Client: The target is human spectrin beta chain, non-erythrocytic 5 (SPTBN5), with this sequence: TPTMEGSLEFKQHLLPGGRQPSSSSWDSCRGNLQGSSLSLFLDERMAAEKVASIALLDLTGARCERLRGRHGRKHTFSLRLTSGAEILFAAPSEEQAESWWRALGSTAA

The starting binder is this nanobody: EVQVVESGGGLVQPGGSLRLSCAASGFTFSNYDYAMGWYRQAPGNQHERVAIITSGGSTNYPDSVKGRFTISRDNAKNTGYLQMNSLKSEDTAVYYCATRVDYTFPGIWDYWGQGTQVTVSS

Backbone model:
């Protein structure tokens, strides 16, 4: 049973090593947090099948920060991985962004 | 060091076709699970996903290109492809390949190419 799941938008802000990507944009996914792992799927069918994730993020040592509407979206938070990669997420509502931030923050410790 | 390089862009008339290639180096596709994606960016716009192929081989496309674009890969050549058919002027953009190598998950997309220009014009 996942700790949390739901629709998110995401944007790769920094690559591993903290390098800037040549370009980046917001995209849609379904997130599934289970244990210390966050899985991202392109759509609900792929999430239900659980074999076709586009990313599986290990949250050990990651840092999660609530953002206040930066980067062109309202309900945002960031996830900085130990690799130096940073992904921005946007939730459909402030309540959902808070829930994700709390769940990710308690897992990343 | 892992690198990906796009090729195959160019000028084409509406209704035409192009095939883009994404050559990867610095790792061997057959030894690892990986995902590959194609994104595009027109001037003044954000990047838009146009195709994903997952490590399990499933594909996904946004409605704007579904039925016209096909992503594929050839593991023996460490190369992915985007076949673009029935091109429209709104497909004009720089197309970027992105890949995610291994399940050691440092980020969503580990490697991005420099882009190849596709221009669809009468």
């Amino acid at each position: 049973t996942p700790t949390m799941e739901g629709s998110l938008e995401f944007k790769q802000h920094l690559l591993p090593g903290g390098r800037q990507p040549s370009s980046s944009s917001w995209d849609s996914c379904r997130g599934n947090l289970q244990g210390s792992s966050l899985s991202l799927f392109l759509d609900e069918r792929m999430a239900a099948e659980k074999v076709a994730s586009i990313a599986l993020l290990d949250l050990t040592g990651a840092r999660c920060e609530r953002l206040r509407g930066r980067h062109g979206r309202k309900h945002t938070f960031s996830l900085r991985l130990t690799s130096g990669a940073e992904i921005l997420f946007a939730a459909p509502s402030e309540e959902q962004a808070e829930s994700w931030w709390r769940a990710l923050g308690s897992t990343a410790a | 060091e892992v690198q990906v390089v796009e090729s195959g862009g160019g000028l084409v008339q509406p209704g035409g076709s192009l095939r883009l290639s994404c050559a990867a180096s610095g790792f061997t596709f057959s030894n690892y699970d990986y995902a590959m994606g194609w994104y595009r960016q027109a001037p003044g716009n954000q990047h838009e996903r146009v195709a994903i192929i997952t490590s399990g081989g499933s594909t996904n496309y946004p409605d704007s290109v579904k039925g016209r674009f096909t992503i594929s890969r050839d593991n023996a050549k460490n190369t992915g492809y985007l076949q673009m058919n029935s091109l429209k002027s709104e497909d004009t953009a720089v197309y970027y390949c992105a890949t995610r190598v291994d399940y050691t998950f440092p980020g969503i997309w580990d490697y991005w190419g420099q882009g190849t220009q596709v221009t669809v014009s009468s």

Consultant: All structures and outcomes here are computed predictions rather than measurements, so real binding may differ.

Client: Numbering sequentially along each chain, what do the binder changes T54V, S58Y, T104S and P106H do?

Consultant: Predicted affinity increases greatly, and this mutant becomes the current lead. The starting binder has no reliable placement on the target. Now, in CDR2, V54 rests against target A52 and I54, while Y58 covers target M46, V51 and A52. In CDR3, S104 meets target A55 and hydrogen-bonds to the backbone of target L56, and H106 lies against target S83, bonding to it through its own backbone. Valine and an aromatic ring plausibly suit the nonpolar patch, but no single change can take the credit.

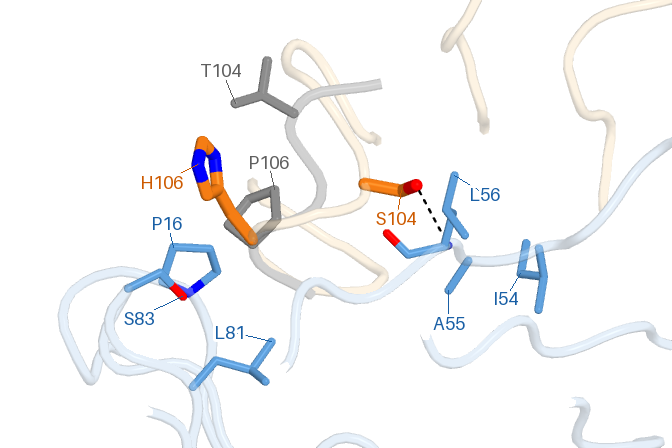
P106H and T104S near target A55, L56 and S83, with old side chains gray, new ones orange and target residues blue. In every panel, a dashed line is a polar contact in that particular model; the text counts only contacts that most of the models share.

Client: What about V54T, S104T and H106S?

Consultant: This mutant ranks slightly worse, so the lead stays. T54 only grazes target A52 and S53, whereas valine fits against target A52 and I54. T104 lacks serine's hydrogen bond to target L56, though S106 keeps the backbone bond to target S83. Binder F105 also loses its backbone bond to target L56. Looser contact in both loops may explain the small cost.

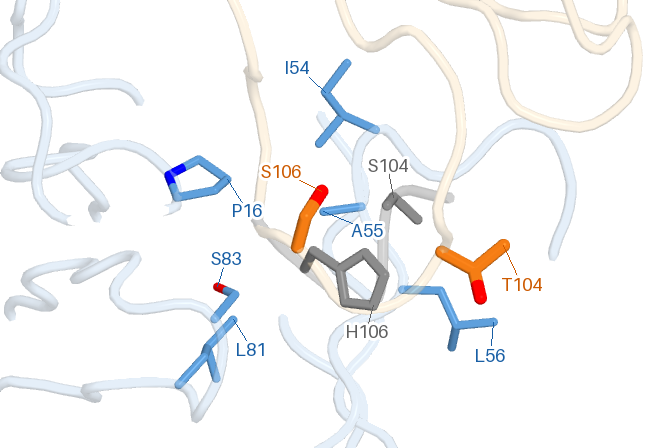
H106S and S104T beside target A55, L56 and S83.

Client: How does Y32S fare?

Consultant: It is predicted to be harmless, but brings no gain and is not kept. Neither tyrosine nor serine at this CDR1 position has a lasting target contact. Binder F105 again loses its backbone bond to target L56, which suggests that bond is dispensable.

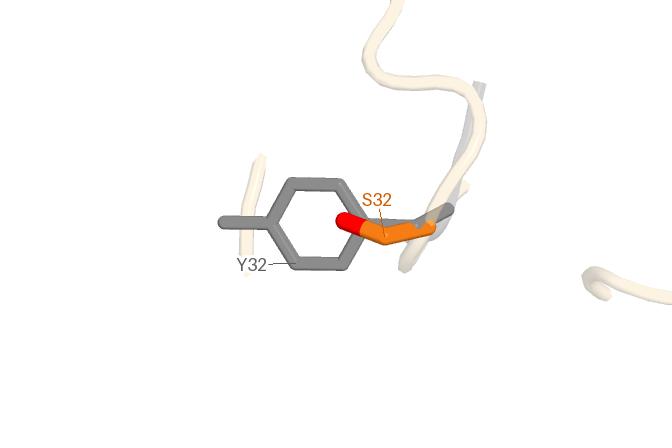
Y32S, with no target residue near enough to be drawn.

Client: And V54L, N60I and G107W?

Consultant: Predicted affinity decreases sharply, and all three are dropped. L54 keeps valine's partners, and I60 adds target M46 to the existing contact with target L42. In CDR3, G107 only brushes target Q12, L57, L81 and A85, while tryptophan presses against all of them, plus target P16 and I87. Meanwhile, binder R49 loses its packing with target D27, and binder S104 loses target A55 and L56. The bulky ring may displace the loop, although its effect is not isolated. Extra contacts at the changed positions do not guarantee a better design.

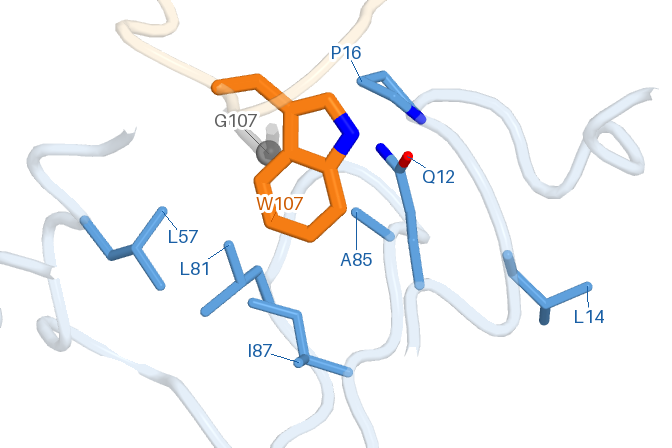
G107W among target Q12, P16, L57, L81, A85 and I87.

Client: What happens with V101G and H106R?

Consultant: The ranking is essentially unchanged, and the lead stands. Binder position 101 has no stable target contact with either residue. R106 keeps histidine's contacts with target S83 and also reaches target P16, while binder Y111 comes away from target R19. The bond to S83 uses the binder's backbone, which probably explains why it survives the swap.

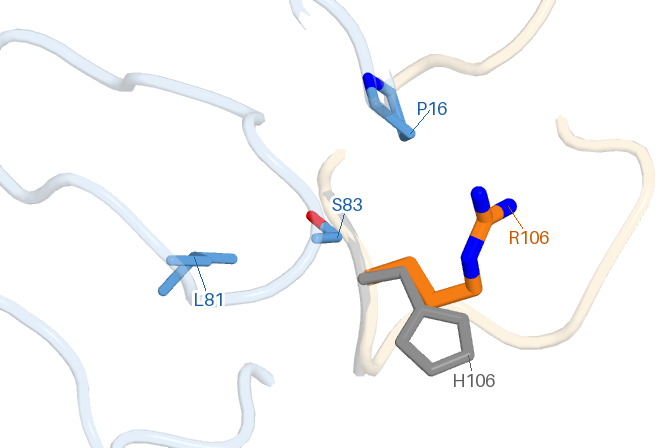
H106R near target P16, L81 and S83.

Client: What does G107A do alone?

Consultant: Predicted affinity holds level, so the lead remains. The added methyl group settles against target P16, replacing glycine's glancing contacts, and binder I108 gains target L40. Against that, binder R49 loses packing with target D27 and binder Y58 with target M46. The gains and losses may cancel.

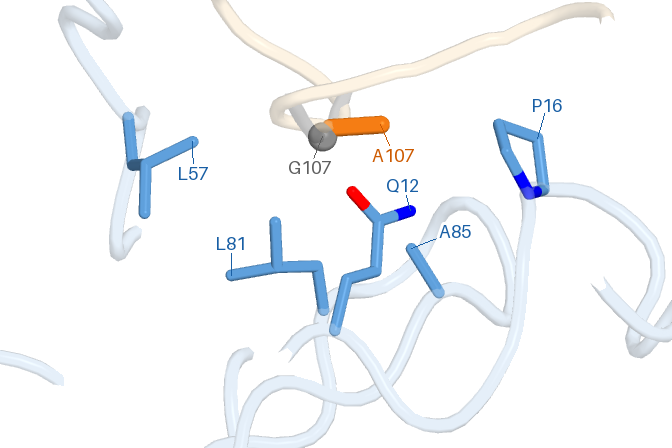
G107A beside target Q12, P16, L57, L81 and A85.

Client: And M36V together with G107A?

Consultant: The pair is predicted to be helpful, and this mutant becomes the current lead. A107 again meets target P16, and binder I108 gains target L40 and A55, although binder V54 loses target I54 and binder S104 loses target A55 and L56. Neither methionine nor valine at CDR1 position 36 holds a target contact. Since G107A alone is neutral, M36V appears to matter, by itself or with alanine. It might alter the nanobody's internal packing, but the contacts do not explain the gain.

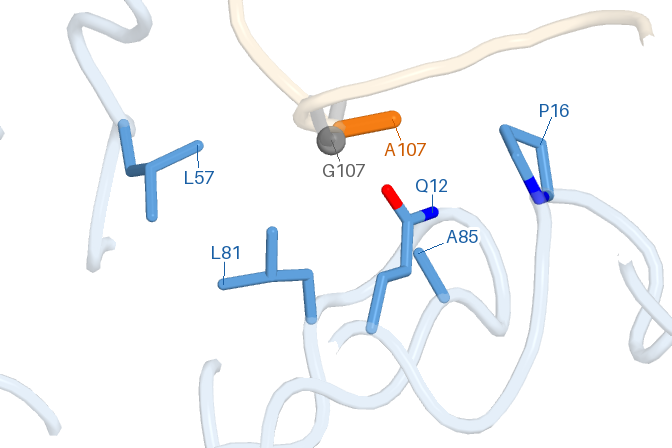
G107A with target Q12, P16, L57, L81 and A85 around it.

Client: From that lead, what about Y32S, F105Y and H106R?

Consultant: This mutant ranks about the same and is set aside. S32 stays out of the interface. Y105 keeps phenylalanine's packing with target L56 and its backbone bond to target D58, adding another to L56. R106 trades histidine's packing with target D58 and S83 for target P16, while retaining the backbone bond to S83. The extra hydrogen bonding brings no evident benefit.

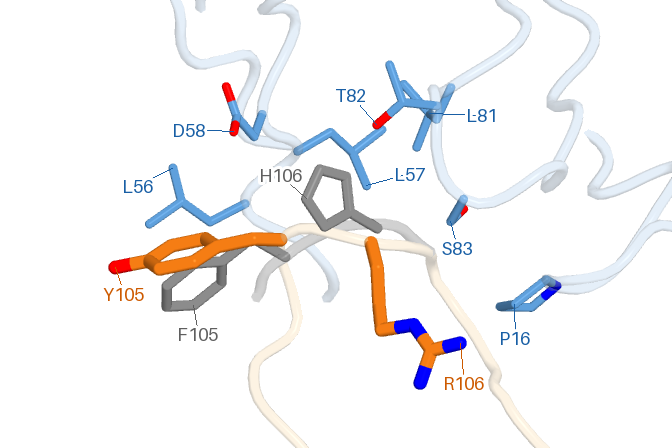
H106R and F105Y near target P16, L56, D58 and S83.

Client: How does D110M compare?

Consultant: It is predicted to be harmful, so aspartate stays. Both residues at this CDR3 position bond to target R19 through their backbone, but with methionine, binder Y111 loses R19 and binder I108 loses target I54. Framework contacts also shift, with binder Y39 gaining target S25 and D27. Replacing an acidic side chain near an arginine with a nonpolar one may remove favorable electrostatics or unsettle the loop, though no salt bridge is modelled there.

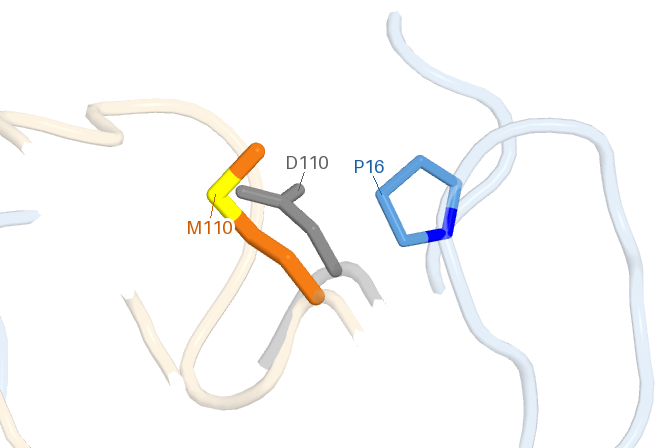
D110M near target P16.

Client: What about S104T and F105Y?

Consultant: They are predicted to be harmless, with no advantage, and neither is kept. In this lead S104 only skims target D58, so little is lost when threonine makes no lasting contact. Y105 preserves the contact with target L56 and the backbone bond to target D58, and also leans on D58. Either aromatic ring seems to serve along this target strand.

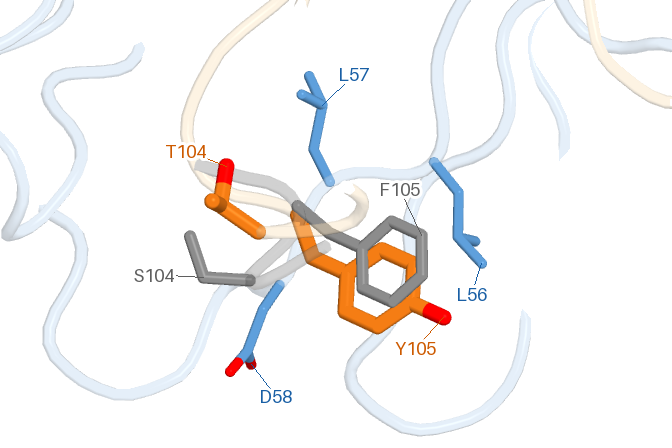
F105Y and S104T alongside target L56, L57 and D58.

Client: And H106R by itself?

Consultant: Predicted affinity hardly moves, and the lead is unchanged. Arginine keeps the contacts with target S83 and exchanges target D58 for P16. It also brings its positive charge near target R19, which may offset any benefit from the new packing.

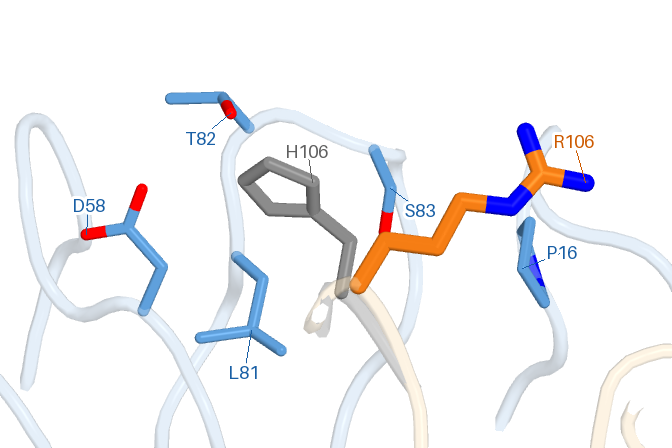
H106R among target P16, D58, L81, T82 and S83.

Client: What if I52T accompanies H106R?

Consultant: This mutant ranks slightly better, and both changes enter the current lead. In CDR2, the smaller T52 keeps isoleucine's contact with target I54 but gives up target L42, and binder V54 regains target I54. R106 holds target S83 without histidine's contact with target D58. Binder I108 gains target Q12 while losing target L40 and I54. Because H106R alone is neutral, the small gain probably involves I52T, perhaps by leaving room for the nearby valine to settle.

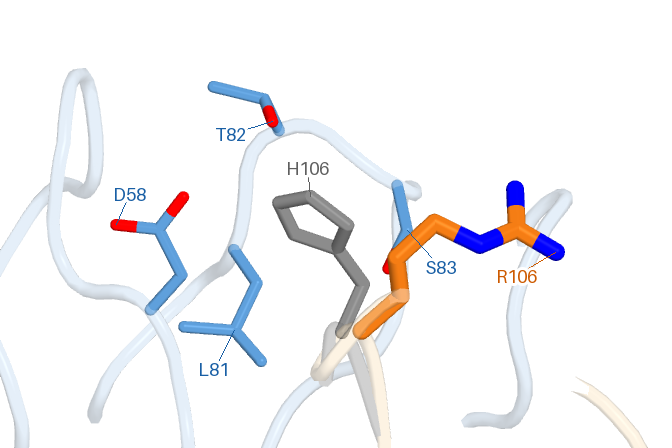
H106R beside target D58, L81, T82 and S83.

Client: What does R106N do?

Consultant: It ranks level with the lead, so arginine remains. Asparagine makes the same backbone bond and packing with target S83, although binder I108 loses its packing with target Q12. A positive charge therefore seems unnecessary here.

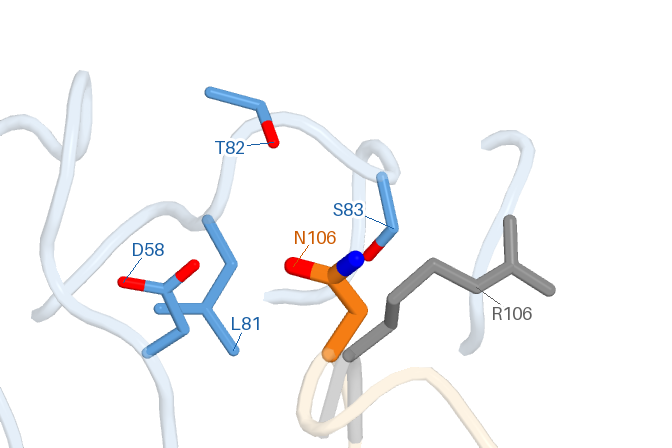
R106N beside target D58, L81, T82 and S83.

Client: And D110E?

Consultant: It is predicted to be harmless, but is not adopted. Glutamate keeps the backbone bond to target R19, while binder Y111 loses R19 and binder Y58 loses target M46. The contrast with methionine suggests that negative charge, or at least polarity, matters here. Y111 loses its contact in both mutants, so that loss alone is unlikely to explain methionine's penalty.

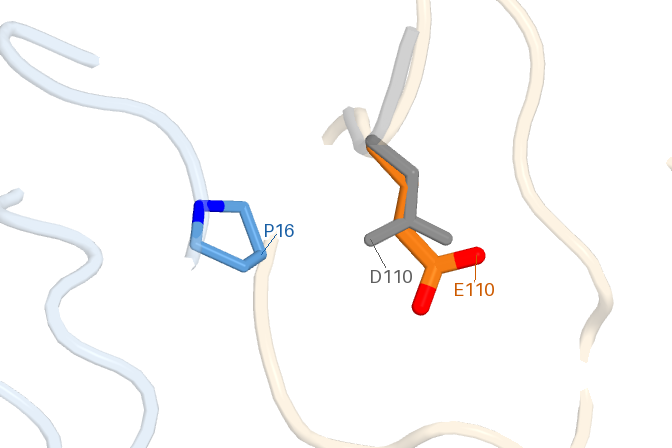
D110E near target P16.

Client: Which design is best overall?

Consultant: The lead carrying M36V, I52T, T54V, S58Y, T104S, P106R and G107A. It ranks far better than the start and has a confidently predicted interface. Its sequence is: EVQVVESGGGLVQPGGSLRLSCAASGFTFSNYDYAVGWYRQAPGNQHERVATIVSGGYTNYPDSVKGRFTISRDNAKNTGYLQMNSLKSEDTAVYYCATRVDYSFRAIWDYWGQGTQVTVSS

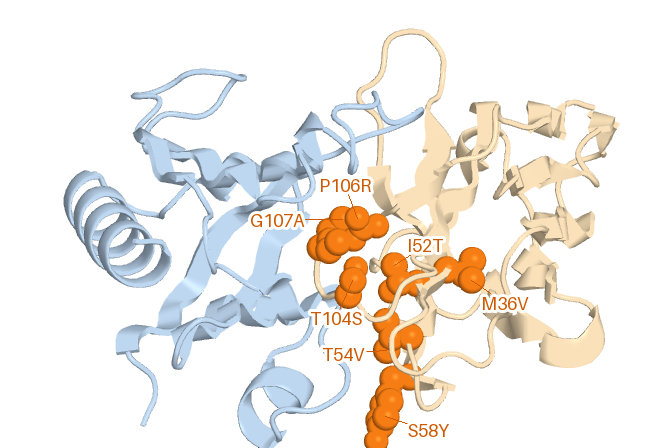
The final complex, with the target pale blue, the binder pale orange and side chains that differ from the start as orange spheres.

Client: What does this target want from a binder?

Consultant: The predictions favor nonpolar CDR2 contacts with target M46, V51, A52 and I54, supplied by binder V54 and Y58, with threonine slightly preferred at 52. The framework takes part too, though these contacts are untested by changes: binder R49 forms a salt bridge with target D27, and binder Y39, H47, Y96 and W112 gather around the target loop containing S23.

In CDR3, they favor an aromatic residue at 105 against target L56, with its backbone paired to target D58, and a small residue at 107, preferably alanine combined with valine at 36. Binder I108 lies against target F10, Q12, A55 and I87, and binder W109 against target I54. Position 106 accepts histidine, arginine or asparagine, each bonding through its backbone to target S83, while 110 does best with an acidic residue near target R19.

The predictions argue against methionine at 110 and, less certainly because other changes accompany it, a bulky residue such as tryptophan at 107.